The binder covered a surface of a Streptomyces DUF3883 domain-containing protein made up of an arginine-rich helical face and the strands and loops beside it. Everything said here about binding, structures and outcomes alike, was computed rather than measured.

Target sequence: METPRGRVQVRSPYAHKRTRGCRYPNCDNRRFNNRLTQLNSAGKLRRMIANKVEQIAMALAVEYEQSQGRQVTDVSSNWGDLGSEVRDWLAQRHQDVNRLTCDLVSRHPDGSLARLIEVKGRGGPTSVSLVDRQHSAMLGCGEDWWLYVALECRTPQPRLIVVNRPARLPWHRLNGDTPGTQHGSSRVQDEGHWHVGQADVLALGKVVT

Starting binder, a helical minibinder of 78 residues: MTKEDFLEIVVDVLESEPNIDLADRIIARVAASMDPAQRAELATILDEQGEAAFKARLREVVDALDDDDDDDDDDDDR

In the starting model, the binder's first helix ran from target I49 and R154, past R122, to H193. Its second helix lay against target A42 and L45, while its third and fourth reached the target loop around T126.

## Mutant 1: P18F

P18F was predicted to destabilize the complex severely. The proline, in the loop after helix 1, had shared a main-chain hydrogen bond with target Q189, and with phenylalanine the binder could not be placed reliably. Proline's restricted backbone may have held this turn in shape.

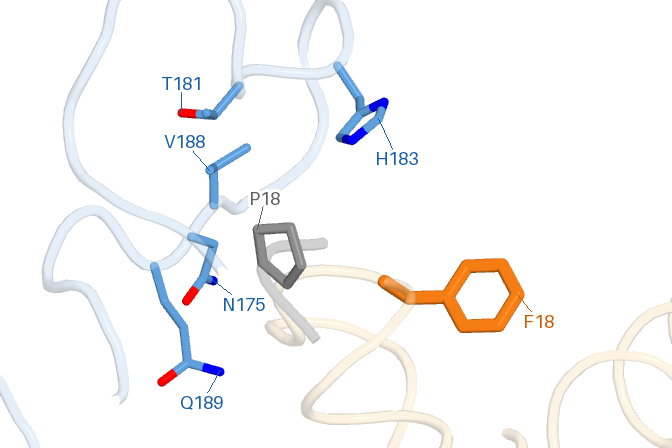
P18F overlaid on the earlier pose near target V188 and Q189, with the old side chain gray, the new one orange and target residues blue. The close-ups each come from a single predicted structure, whose polar contacts are dashed; only those that persist from model to model count as bonds in the text.

## Mutant 2: S16Y

S16Y was inferior by the score. At the end of helix 1, serine had touched target H193 and hydrogen-bonded to H195. Tyrosine bonded to target K120 instead and lay against S129, V131 and H193, but the binder shifted and lost contacts elsewhere, perhaps the price of accommodating the ring.

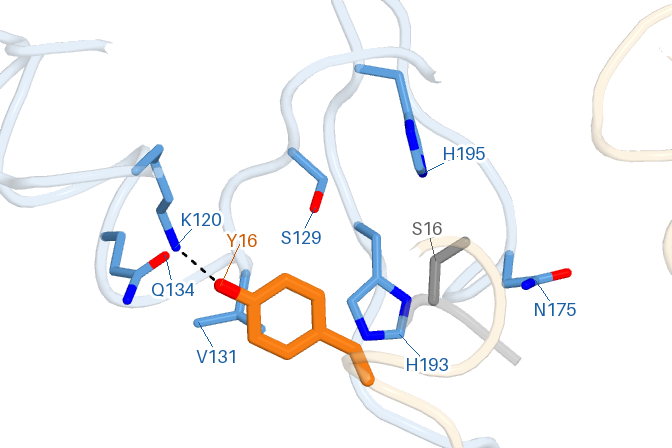
S16Y among target K120, S129, V131, H193 and H195.

## Mutant 3: D24Y

D24Y brought a large predicted loss. This helix 2 aspartate had rested on target A42 and formed salt bridges with R46 and R187. Tyrosine left the binding mode uncertain, plausibly because a neutral ring cannot balance those arginines.

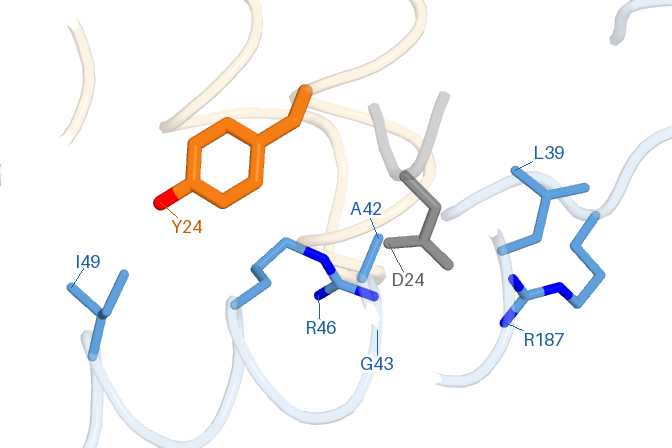
D24Y superimposed on the earlier pose, with target A42, R46 and R187.

## Mutant 4: I9P

I9P was computed to be unfavorable. The isoleucine had only grazed target G124, T126 and R154, and proline made no lasting contact. The binder moved, and its D12 gained a salt bridge to target R154 while its D5 lost one. Lacking an amide hydrogen, proline probably distorted helix 1.

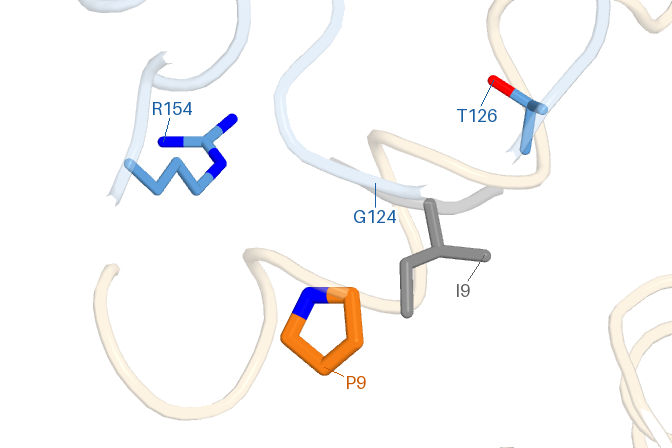
I9P beside target G124, T126 and R154.

## Mutant 5: D12W

The D12W mutant was expected to be a much weaker binder. From helix 1, aspartate had paired with target R122 and hydrogen-bonded to T126 and the G123 backbone. Tryptophan gave no dependable placement, presumably being too large and too nonpolar for that network.

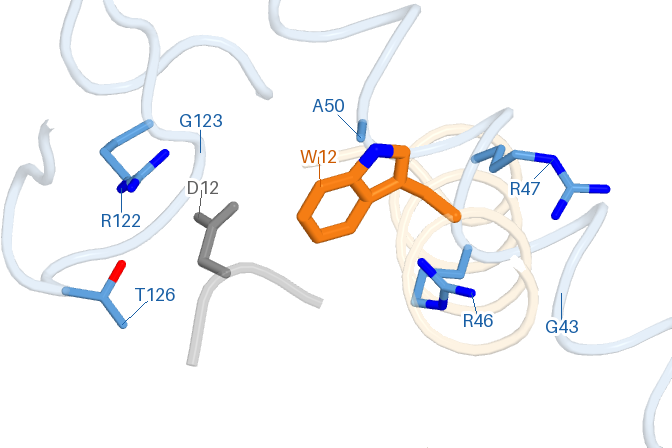
D12W laid onto the earlier pose, facing target R122, G123 and T126.

## Mutant 6: E15S

By the score, E15S was far inferior. Glutamate, a helical turn beyond binder D12, had also bridged to target R122 and bonded to S129. With serine the complex was poorly defined, suggesting that reach, charge or both mattered.

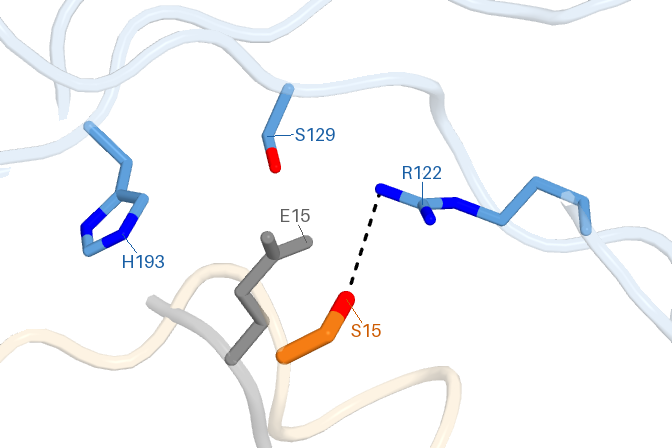
E15S with target R122, S129 and H193.

## Mutant 7: E8D

E8D was computed to be highly unfavorable. The helix 1 glutamate had lain along target I49 and R154, forming a salt bridge with the latter. Aspartate kept the charge but yielded no convincing arrangement, so the missing methylene may have supplied necessary packing or reach.

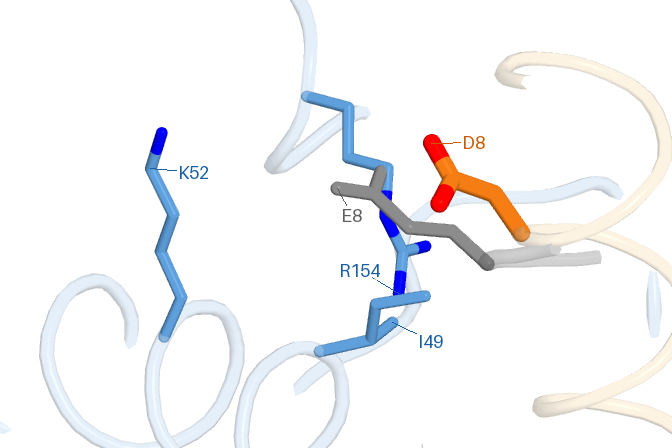
E8D near target I49, K52 and R154.

## Mutant 8: V11F

A large predicted loss followed from V11F. Valine, midway along helix 1, had nestled against target R46 and I49. The mutant could not be positioned with confidence, probably because the ring needed more room than these helices left.

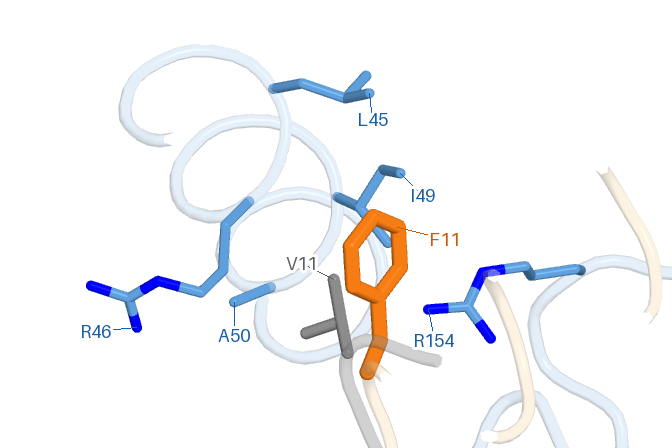
V11F against target R46, I49 and A50.

## Mutant 9: S16G

S16G was predicted to destabilize the complex. Glycine gave up serine's hydrogen bond to target H195 and bonded to H193 through its backbone. The binder shifted, separating its D5 from target R154. Both the missing hydroxyl and a more flexible helix end could have contributed.

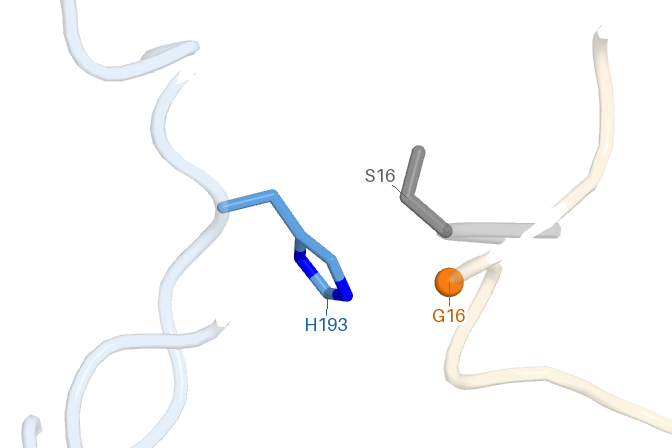
S16G beside target H193, with the old binder laid onto the new pose.

## Mutant 10: E8F

E8F produced a large predicted gain and replaced the starting design as the incumbent. Phenylalanine surrendered the salt bridge to target R154 but still packed against that residue and I49, and reached V53 as the binder resettled. Taken with E8D, this suggested that covering the nonpolar patch mattered more than charge here.

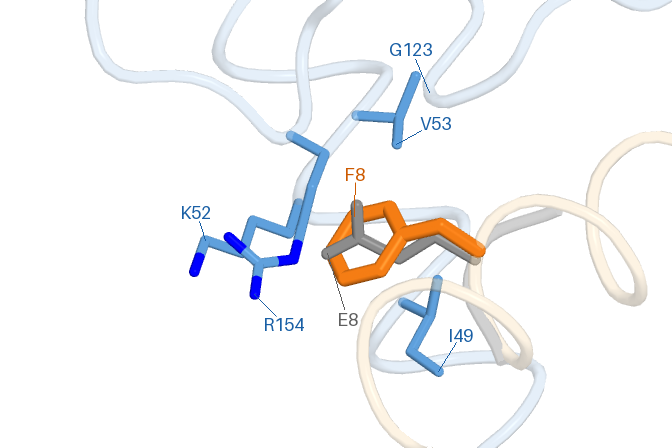
E8F with target I49, V53 and R154.

## Mutant 11: D12Y

Added to the E8F incumbent, D12Y was predicted to destabilize the complex greatly. Aspartate had still engaged target R122, along with the backbone of G123 and G124. Tyrosine, like tryptophan, left no trustworthy binding mode, again pointing to a need for a compact carboxylate.

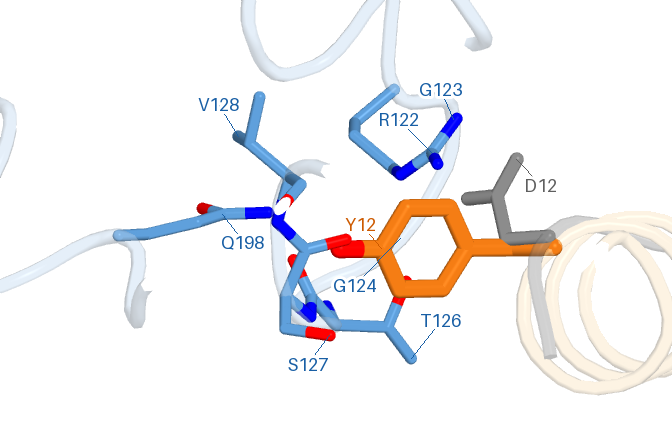
D12Y overlaid on the earlier pose, near target R122, G123 and G124.

## Mutant 12: E15L

E15L was expected to make a far weaker binder. Leucine could reproduce neither glutamate's salt bridge to target R122 nor its hydrogen bond to S129, and the placement became uncertain. Since leucine suits helices well, the lost polar chemistry was the likelier cause.

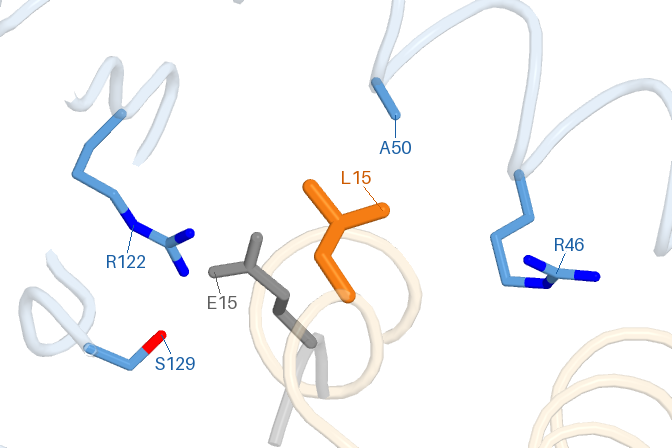
E15L among target R46, A50, R122 and S129.

## Mutant 13: L7W

L7W was far inferior to the incumbent by the score. The helix 1 leucine had merely brushed target L45 and I49, whereas tryptophan packed against both and the binder moved. These contacts alone did not explain the loss.

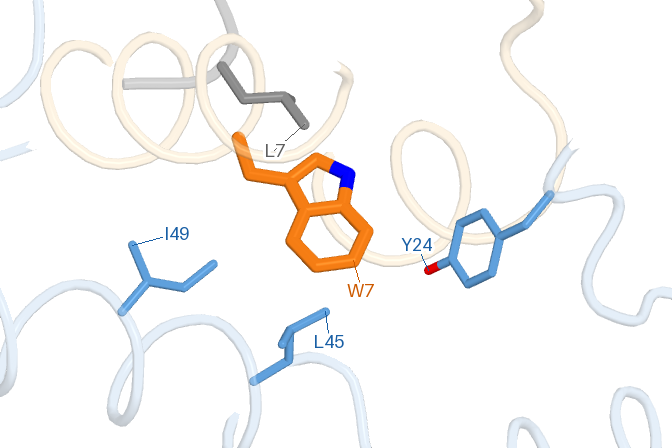
L7W next to target Y24, L45 and I49.

## Mutant 14: V11L

The V11L replacement was computed to be strongly unfavorable. Valine had fitted against target R46, I49 and A50, and leucine gave no well-defined complex. Together with V11F, this implied a space too snug for even one more carbon or different branching.

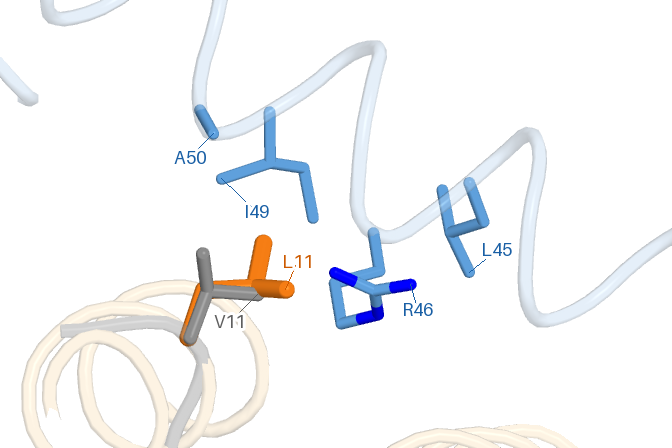
V11L superimposed on the earlier pose, with target R46, I49 and A50.

## Mutant 15: A32F

A32F was predicted to stabilize the complex and joined E8F in the incumbent. On helix 2, alanine had made no persistent contact, whereas phenylalanine lay on target Q38 and S41. The binder shifted, bringing its L7 onto target L45 and its L46 onto target T126, while losing backbone hydrogen bonds to target R187 and Q189. The added packing apparently outweighed those losses.

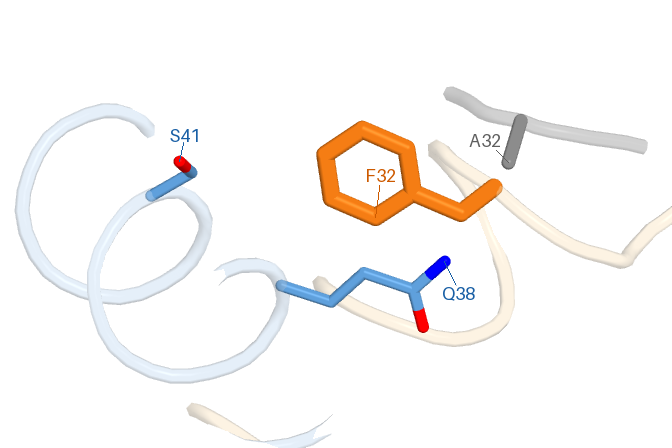
A32F beside target Q38 and S41.

## Mutant 16: D69Y

D69Y left the score essentially unchanged and was not kept. The helix 4 aspartate had skimmed target R35. Tyrosine packed against it, and binder I27 met target L45 in a shifted pose. Any packing benefit may have been offset by removing a negative charge near arginine.

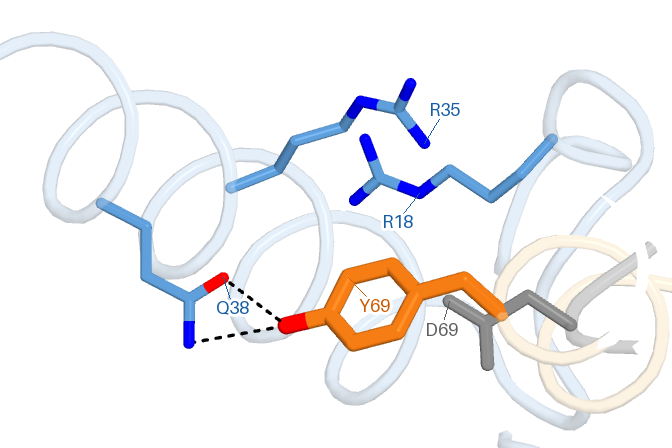
D69Y near target R18, R35 and Q38.

## What this target wants

The best design overall was E8F/A32F, expected to be a much stronger binder than the start, with a confidently modelled interface.

Final sequence: MTKEDFLFIVVDVLESEPNIDLADRIIARVAFSMDPAQRAELATILDEQGEAAFKARLREVVDALDDDDDDDDDDDDR

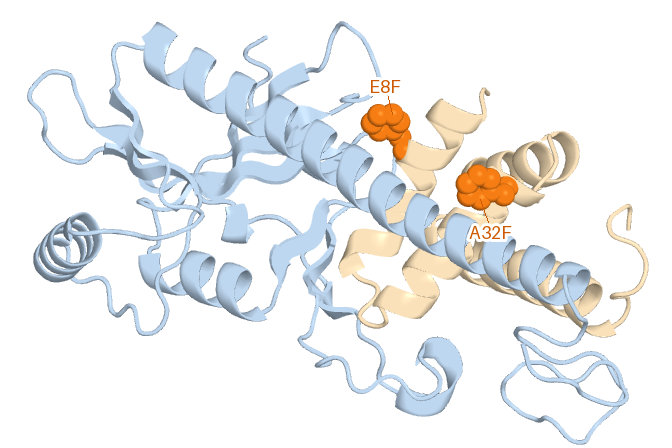
The final complex, with the target pale blue, the binder pale orange and the E8F/A32F side chains as orange spheres.

The predictions favored an interface carried by helix 1, with two kinds of chemistry. Toward the target's helical face, they preferred phenylalanine at binder position 8, over target I49 and V53, and a compact valine at 11. Toward target R122 and its neighbors, they preferred acids, aspartate at binder position 12 and glutamate at 15, followed by a small hydrogen-bonding serine at 16. Further along the binder, they favored proline at 18, aspartate at 24 opposite target R46, and phenylalanine at 32 against target Q38 and S41.

The computed outcomes argued against replacing the binder's acids at 12, 15 and 24 with neutral residues, enlarging 7, 11 or 16, shortening 8, or putting proline or glycine into helix 1. Aromatic rings helped only selectively, apparently where they could cover more target surface without crowding a close fit or removing an essential polar contact.